# Reviewing a nanobody interface with an Actinomycetota ATP-binding protein

## The starting design

The starting design is a 118-residue nanobody (VHH) directed at an ATP-binding protein from Actinomycetota, possibly a single domain of it. All structures and binding effects here are computed and would need confirming by experiment.

Target: MSTEPESVRIEVAFAGGPIIAANVAPAGADALEHALASAAQGTHQLDTDDGRVTLVLGRVAYMKRFARDSKVGFGL

Starting nanobody: QVQLQESGGGLVQAGGSLRLSCAASGSISSINLGGWYRQAPGKEREFVAAIQEGQPPVYADSVKGRFTISRDNAKNTVYLQMNSLKPEDTAVYYCAVNLRRNPAYDYWGQGTQVTVSS

Here is the predicted structure of the unmutated complex.
């Protein structure tokens, strides 16, 4: 029996470009993080609460993941 | 209501293989993304692998080449084939499922124990 569904907030920044923020499934955030860590090339689809984003992995500068519980103080 | 049924865990000797299954029921939409996580005693839960329609699977470095994630859309089931198991793979394995109708959320299974003896 599953418990409460989980979601996490992230930011994705692009070199010399914007920062986007979105709420995503934790597994979606982890998949992106590991794709970046493996120096994967090409594009990556990220599903968010506001739609699907197709990212160009080579243009990502960093990804920030907000902790769920500690977010109370930070993500006010 | 979405329910996840995990199976396939157990005790196996080092070098052996296990196949985990995670079947989603009560859902009216297909799995968008399936994932596996694990948590060993005294450690934080860690990512193992994920699979999303239309994209290559993604793996943690510690399992690349040994584990294979796959899915069966007709059965709404995600699998983790674990080969060349090591004692370090001992953990409770959790399934995470993202459904197409609710793309910003994961549902989580209750976990299945995998124990690899040396």
């Amino acid at each position: 029996m599953s418990t409460e569904p989980e979601s996490v907030r992230i930011e994705v920044a692009f070199a010399g470009g914007p920062i986007i923020a979105a709420n995503v499934a934790p597994a979606g955030a982890d998949a992106l993080e590991h794709a970046l860590a493996s120096a994967a090339q090409g594009t990556h689809q990220l599903d968010t609460d506001d739609g699907r984003v197709t990212l160009v992995l080579g243009r990502v500068a960093y990804m920030k993941r907000f902790a769920r519980d500690s977010k109370v103080g930070f993500g006010l | 209501q979405v329910q996840l049924q995990e199976s396939g865990g157990g005790l196996v000797q080092a070098g052996g293989s296990l196949r985990l299954s995670c079947a989603a029921s009560g859902s009216i939409s297909s799995i968008n993304l399936g994932g596996w996580y694990r948590q060993a005693p005294g450690k934080e839960r860690e990512f193992v692998a994920a699979i999303q329609e239309g994209q290559p699977p993604v793996y943690a470095d510690s399992v690349k080449g040994r584990f294979t994630i796959s899915r069966d859309n007709a059965k709404n089931t995600v699998y983790l084939q674990m080969n060349s198991l090591k004692p370090e793979d001992t953990a409770v394995y959790y399934c995470a499922v993202n459904l197409r109708r609710n793309p910003a959320y994961d549902y989580w299974g209750q976990g299945t124990q995998v124990t690899v003896s040396s």

Residues are numbered sequentially along each chain, without an antibody numbering scheme.

CDR3 lies along the target's N-terminal segment. Its Ala104 and Asp106 use their backbones to hydrogen-bond with target Glu6, Ser7 and Ala25, while its Tyr105 covers target Pro5 through Ser7. Framework Tyr37 and Phe47, with CDR1 Leu33 and CDR2 Val58, face the target helix carrying Ala27, Asp30 and His34. Along a target strand, binder Gln55 meets His44 and Gln45, and binder Asn32 and Gln52 hydrogen-bond to Asp47.

Each round modifies the baseline, the best design so far, and is compared with it.

## CDR2 and CDR3 along the target's strands

Round 1 makes I28D+Q55T+Y105R, and predicted affinity is essentially unchanged. CDR1 position 28 has no lasting target contact with either side chain. Thr55 keeps target His44 but loses Gln45, and Arg105 retains only Pro5 from the stretch that tyrosine covered. Binder Tyr107 also leaves target Pro5. A new hydrogen bond from binder Asn32 to target Arg52 may offset these losses. The starting design remains the baseline.

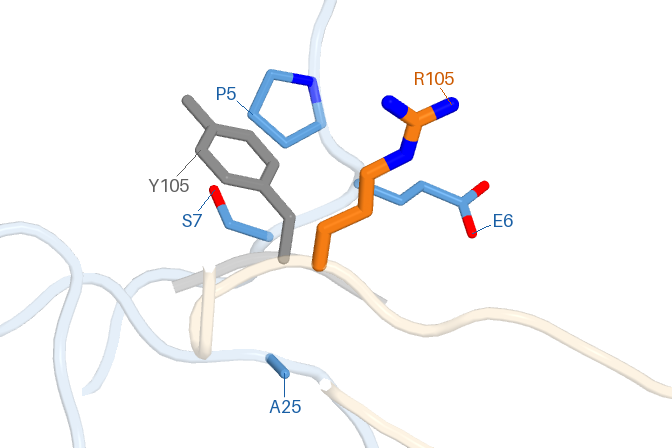
Y105R is shown with the old side chain in gray, the new one in orange, and target Pro5, Glu6, Ser7 and Ala25 in blue. In every panel, a dashed line is a polar contact in that particular model; some don't hold up in repeat predictions, and the text doesn't count them.

In round 2, V58W+D106Y+Y107I ranks far lower and is dropped. Previously, Val58 touched target His34, Asp106 fitted against target Glu6 and Ala25 through Ala27, and Tyr107 rested on target Pro5. The variant cannot be placed reliably, so its contacts are unknown. Large aromatic rings at 58 and 106 might crowd the interface, but no single swap can be blamed.

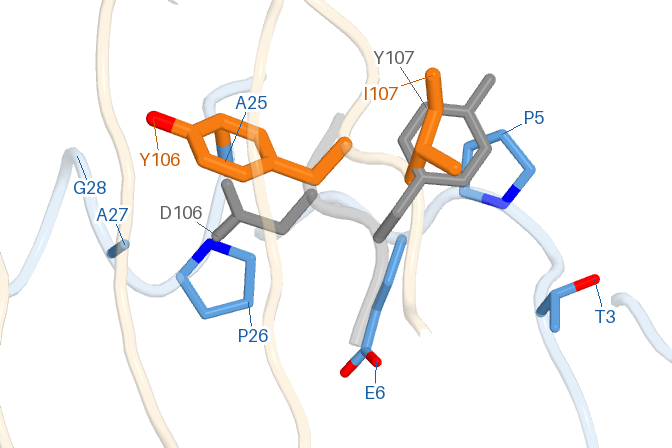
D106Y+Y107I appears with target Pro5, Glu6 and Ala25 through Gly28.

Round 3 tries Q55N alone, and predicted affinity increases. Like glutamine, asparagine lies against target His44 and Gln45 and hydrogen-bonds to the Gln45 backbone. Binder Asn32 also gains a hydrogen bond to target Arg52, although it did so in round 1 without a net benefit. One methylene shorter, asparagine may make the same contacts with less flexibility to give up. Q55N enters the baseline.

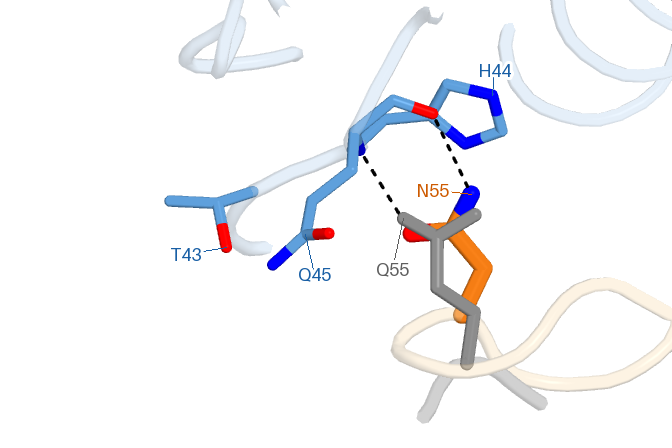
Q55N is drawn beside target Thr43, His44 and Gln45.

With N55S+Y105G in round 4, the modelled interface deteriorates. Ser55 preserves the hydrogen bond to the target's Gln45 backbone but loses asparagine's close fit against His44 and Gln45. Gly105 only grazes target Pro5, Glu6 and Ala25, where tyrosine offered a broad ring to the N-terminal segment. Both swaps remove contact surface, a plausible cause of the decline, and neither is kept.

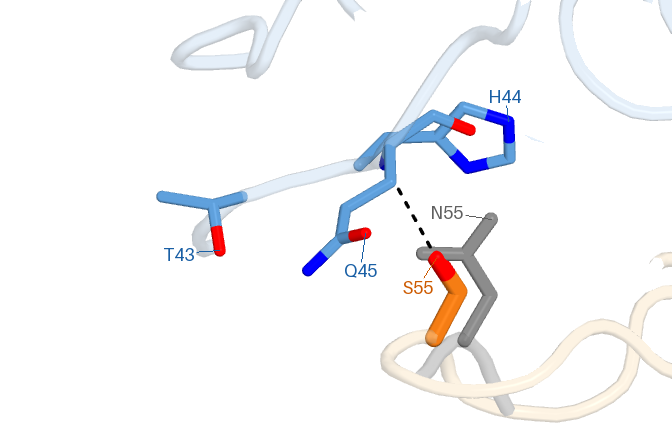
N55S is seen with target Thr43, His44 and Gln45.

## CDR1 and its surroundings

Round 5 introduces N32Y+Y59H, which the calculation disfavors. Tyr32 still hydrogen-bonds to target Asp47 and leans against both Asp47 and Arg52, but lacks asparagine's hydrogen bond to Arg52. In CDR2, His59 gives up tyrosine's faint contact with target His34. Binder Gln52 loses its bond to target Asp47, while binder Asn55 gains one to target His44. A ring may be a poor exchange for polar bonds at this charged patch, though its effect is not isolated. The baseline stands.

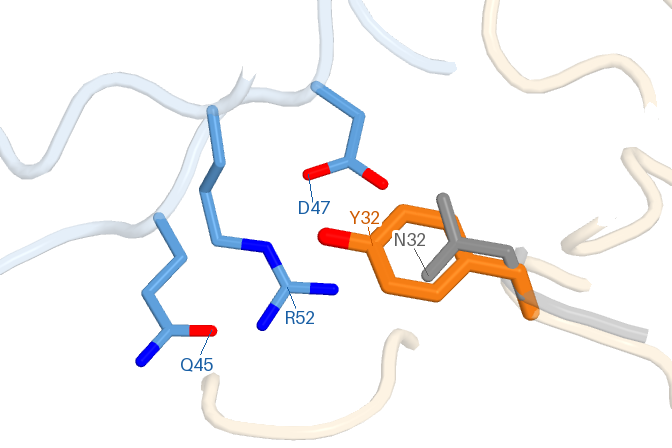
N32Y is shown near target Gln45, Asp47 and Arg52.

Round 6 tests I28D by itself, with a neutral predicted effect. Neither isoleucine nor aspartate engages the target consistently from this CDR1 position, which probably explains why even adding a charge matters so little. Ile28 stays.

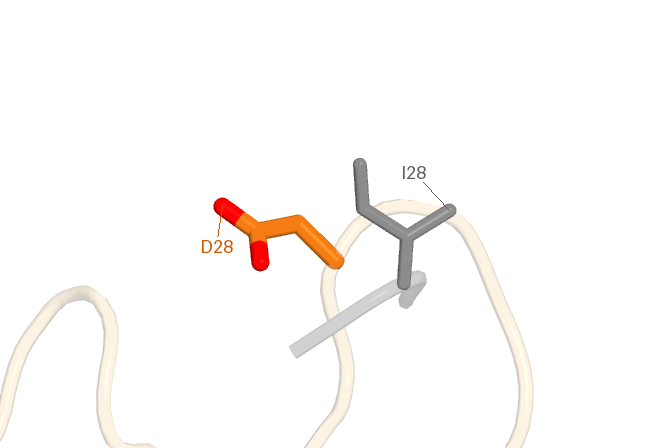
I28D is shown with no target residue near enough to draw.

## CDR2 and CDR3 around the strands and helix

For N55T+V58T+Y105R in round 7, predicted affinity decreases sharply. No dependable binding arrangement emerges to compare with the baseline, where Asn55 meets target His44 and Gln45, Val58 meets His34, and Tyr105 covers Pro5 through Ser7. Disturbing these separate sites together may be too much. Thr55 and Arg105 were tolerated together in round 1, however, so context appears to matter. The swaps are discarded.

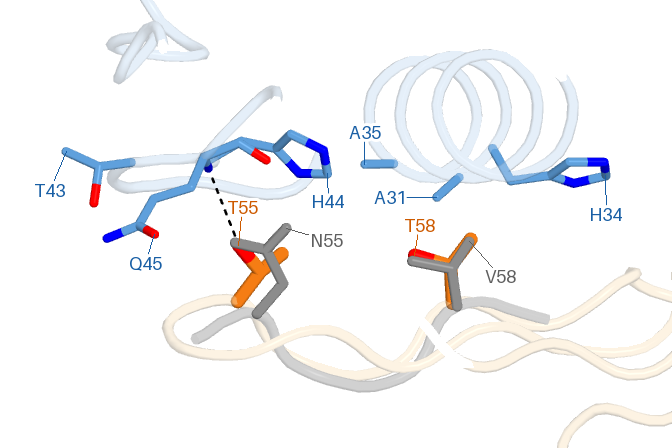
N55T+V58T appears with target Ala31, His34, Ala35 and Thr43 through Gln45.

V58T alone, in round 8, ranks level with the baseline and is not adopted. Valine sat against target His34, whereas threonine lightly brushes Ala31, His34 and Ala35. The two side chains have nearly the same branched shape, and this part of the helix seems to accept a hydroxyl in place of a methyl. V58T by itself therefore does not account for round 7.

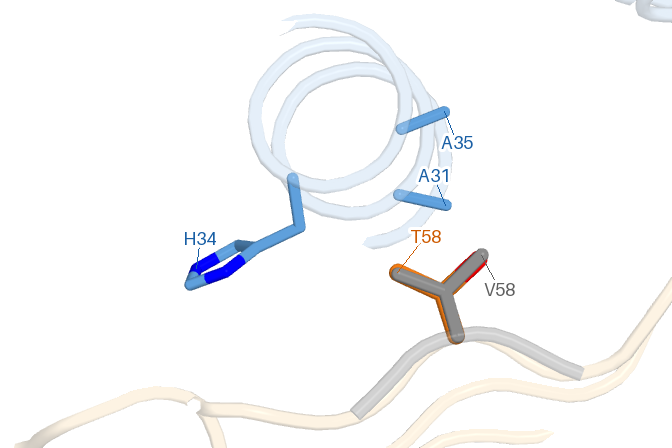
V58T faces target Ala31, His34 and Ala35.

Round 9 combines N55S+V58T+Y105R, and the predicted effect is strongly negative. Ser55 retains target His44 and the bond to the Gln45 backbone, but no longer nestles against Gln45. Thr58 holds valine's contact with target His34. Arg105 touches only target Glu6, abandoning Pro5 and Ser7, while binder Asn32 settles closer against target Asp47. Despite the opposite charges, no salt bridge appears between Arg105 and Glu6, so arginine seems to offer little in return for the lost ring. Nothing carries forward.

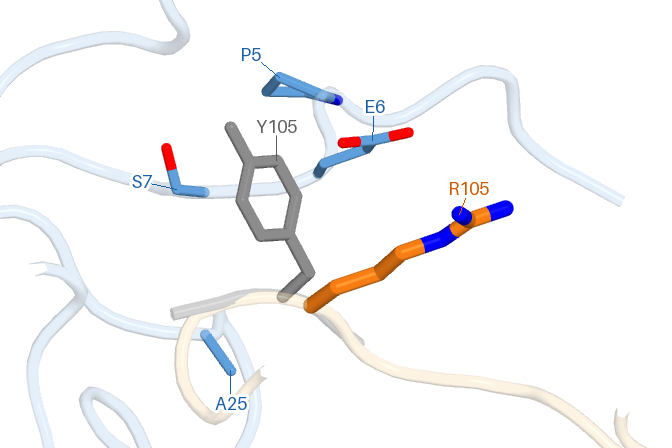
Y105R is drawn with target Pro5, Glu6, Ser7 and Ala25.

Round 10 isolates N55S, and the design ranks lower. Serine again keeps target His44 and the Gln45 backbone bond while losing the snug contact with Gln45. Binder Gln52 loses its hydrogen bond to target Asp47, and binder Phe47 picks up target Ala31. Serine may be too small to fill the site, so Asn55 stays.

This swap alone could explain round 4, leaving the cost of Gly105 uncertain. The steeper fall in round 9 suggests a further penalty from Arg105 or from the combination.

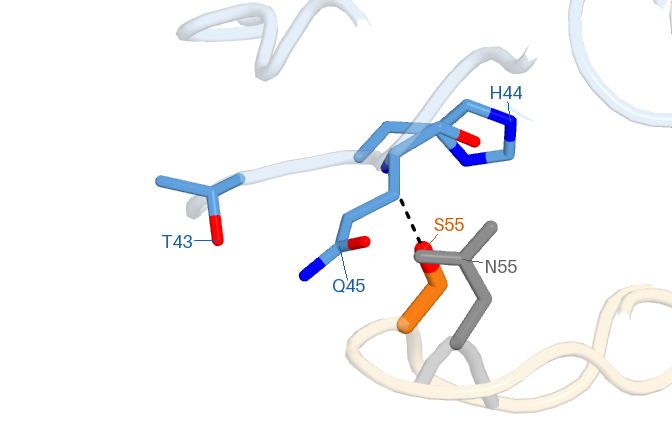
N55S sits beside target Thr43, His44 and Gln45.

## The helix face and the Asp47 patch

Round 11 makes L33K in CDR1, and predicted affinity decreases. Lysine keeps leucine's contact with target Ala27 and extends to Gly28, while binder Tyr37 gains a hydrogen bond to the Ala27 backbone. These added contacts do not explain the decline. One possibility is that the positive charge finds no partner among these small, uncharged residues. Leu33 is retained.

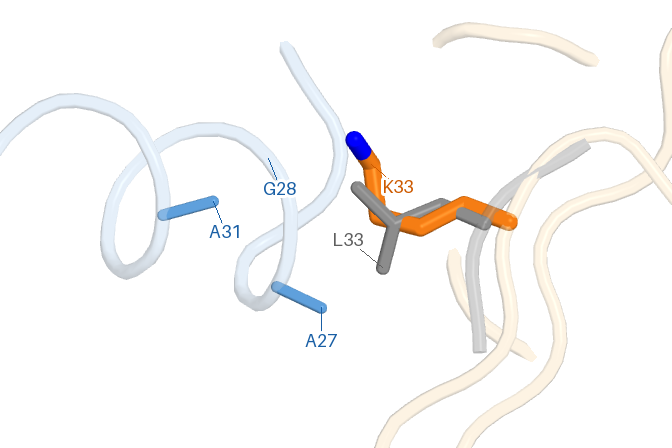
L33K is shown against target Ala27, Gly28 and Ala31.

The modelled interface holds steady with L33V+N98V in round 12. Val33 still touches target Ala27, and CDR3 Val98 takes over asparagine's contact with target Ala25, so small nonpolar side chains appear acceptable against both alanines. Elsewhere, binder Asn55 gains a hydrogen bond to target His44, binder Asn32 loses its bond to target Arg52, and binder Tyr37 loses its nonpolar contact with target Ala27. The baseline is unchanged.

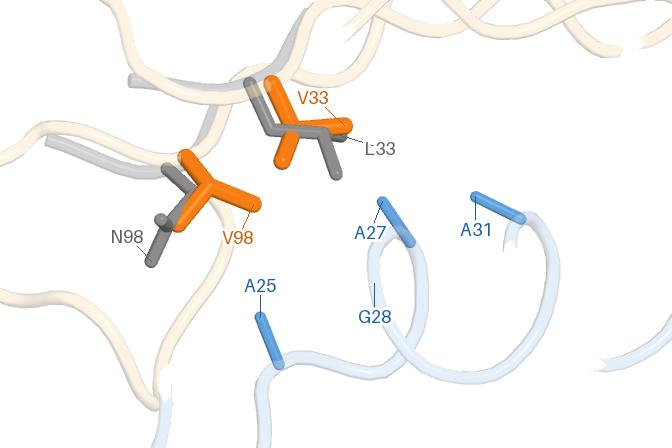
L33V+N98V appears with target Ala25, Ala27, Gly28 and Ala31.

In round 13, A50S+Y107F makes no clear difference to predicted affinity. At CDR2 position 50, serine skims target Ala31 just as alanine did. Phe107 loses tyrosine's contact with target Pro5, and binder Tyr37 eases away from target Ala27. These contacts seem to contribute little, and neither swap is taken up.

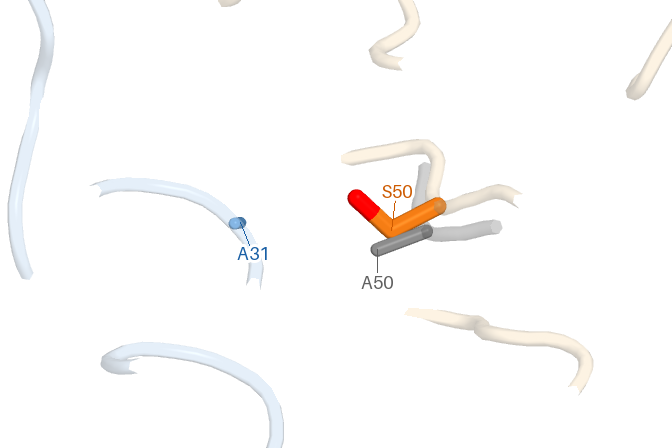
A50S is drawn next to target Ala31.

Round 14 pairs N32K+L33E, and the calculation favors it. Lys32 replaces asparagine's hydrogen bonds to target Asp47 and Arg52 with a salt bridge and close contact to Asp47. Glu33 gives up leucine's contact with target Ala27. Each new residue also lies near a like charge on the target, Lys32 near Arg52 and Glu33 near Asp47.

Binder Asn55 gains a hydrogen bond to target His44 and binder Ala104 reaches target Thr48, while binder Gln52 loses its bonds to target Asp47 and the Gln45 backbone. The salt bridge plausibly outweighs the losses and repulsions, but neither swap is tested alone. Both join the baseline.

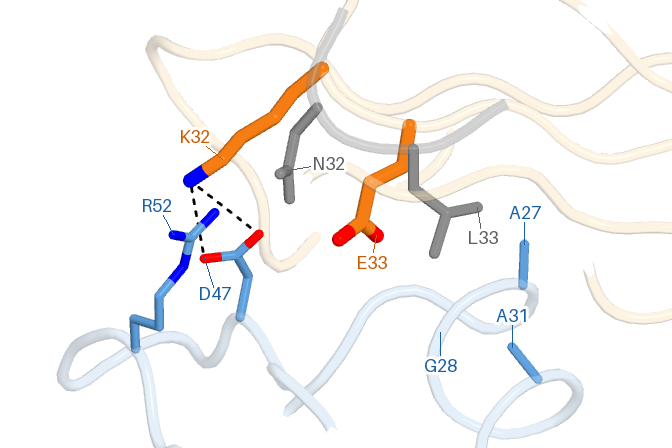
N32K+L33E is shown with target Ala27, Gly28, Ala31, Asp47 and Arg52.

## CDR3 at the start of the helix

With D106E+Y107W in round 15, the predicted effect is negative. Glu106 preserves aspartate's hydrogen bonds to the target's Glu6 and Ala27 backbones and its contacts with Ala25 and Pro26, and adds closer contact with Ala27. Trp107 rests on target Pro5 as tyrosine did, while binder Tyr105 slips off target Glu6. The contacts offer no clear explanation, though the larger side chains may fit less comfortably. The pair is set aside.

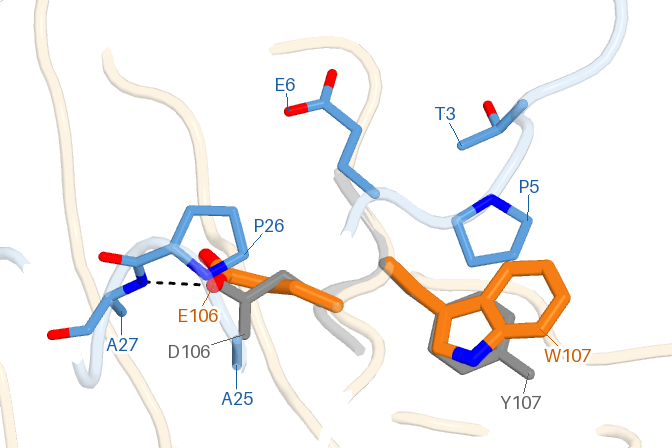
D106E+Y107W appears with target Pro5, Glu6 and Ala25 through Ala27.

Round 16 makes V58T+L99F+D106S, and the modelled interface improves. Thr58 touches target Ala31 and His34, as valine does in the baseline. CDR3 Phe99, like leucine before it, has no persistent target contact. Ser106 keeps the backbone pairing with target Glu6 and the contact with Pro26, but releases Ala25 and the Ala27 backbone. Binder Tyr37 gains a hydrogen bond to the target's Pro26 backbone and loses nonpolar contact with Ala27, and binder Tyr105 leaves target Glu6.

Since V58T was neutral on an earlier baseline, the gain may come from CDR3. Serine could make room for Tyr37 or remove an unwelcome charge near target Glu6, and Phe99 could shape the loop. These effects are not separated, and all three swaps are kept.

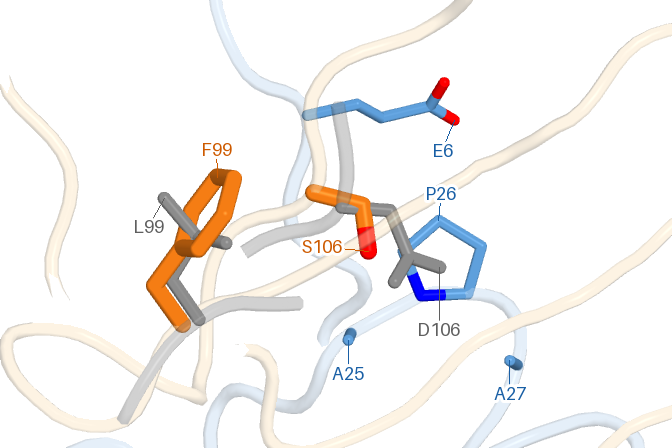
D106S+L99F is drawn with target Glu6, Ala25, Pro26 and Ala27.

## The resulting complex

The round 16 design is the best overall. It carries N32K+L33E+Q55N+V58T+L99F+D106S, has a confidently predicted interface, and ranks far higher than the start.

Final nanobody: QVQLQESGGGLVQAGGSLRLSCAASGSISSIKEGGWYRQAPGKEREFVAAIQEGNPPTYADSVKGRFTISRDNAKNTVYLQMNSLKPEDTAVYYCAVNFRRNPAYSYWGQGTQVTVSS

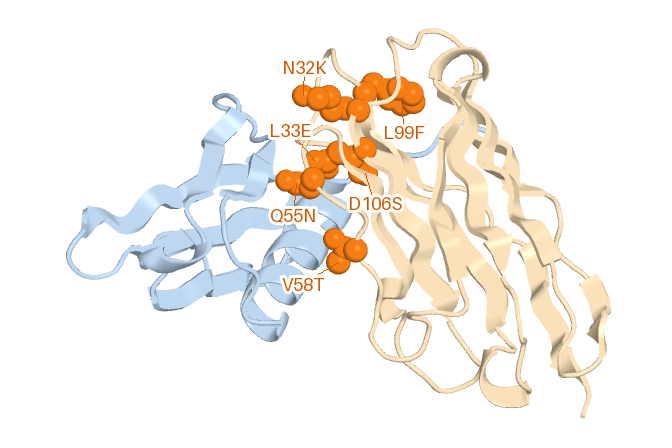
The whole final complex shows the target in pale blue, the binder in pale orange, and side chains that differ from the start as orange spheres.

## What this target wants from a binder

The predictions favor a CDR3 whose backbone at 104 and 106 hydrogen-bonds to target Glu6, Ser7 and Ala25, with tyrosine at 105 covering target Pro5 and Ser7. Small Ser106 belongs to the best combination, alongside Phe99. Framework Tyr37, Phe47 and Trp108 supply aromatic contacts to the target's helix and Glu6, although they were never varied.

Against target His44 and Gln45, the calculation prefers asparagine at binder position 55 to longer glutamine or smaller serine, the clearest gain from a single swap. Near target Asp47, it favors Lys32 and Glu33 as a pair, with lysine forming the salt bridge. Beside target His34, compact valine or threonine suits binder position 58. Binder positions 28, 50 and 98 appear tolerant of the swaps tried.

The predictions argue against Ser55 and Lys33, each disfavored alone. With less certainty, since they came in combinations, they also caution against Tyr32, larger side chains at 58 and 106, and replacing Tyr105 while changing position 55.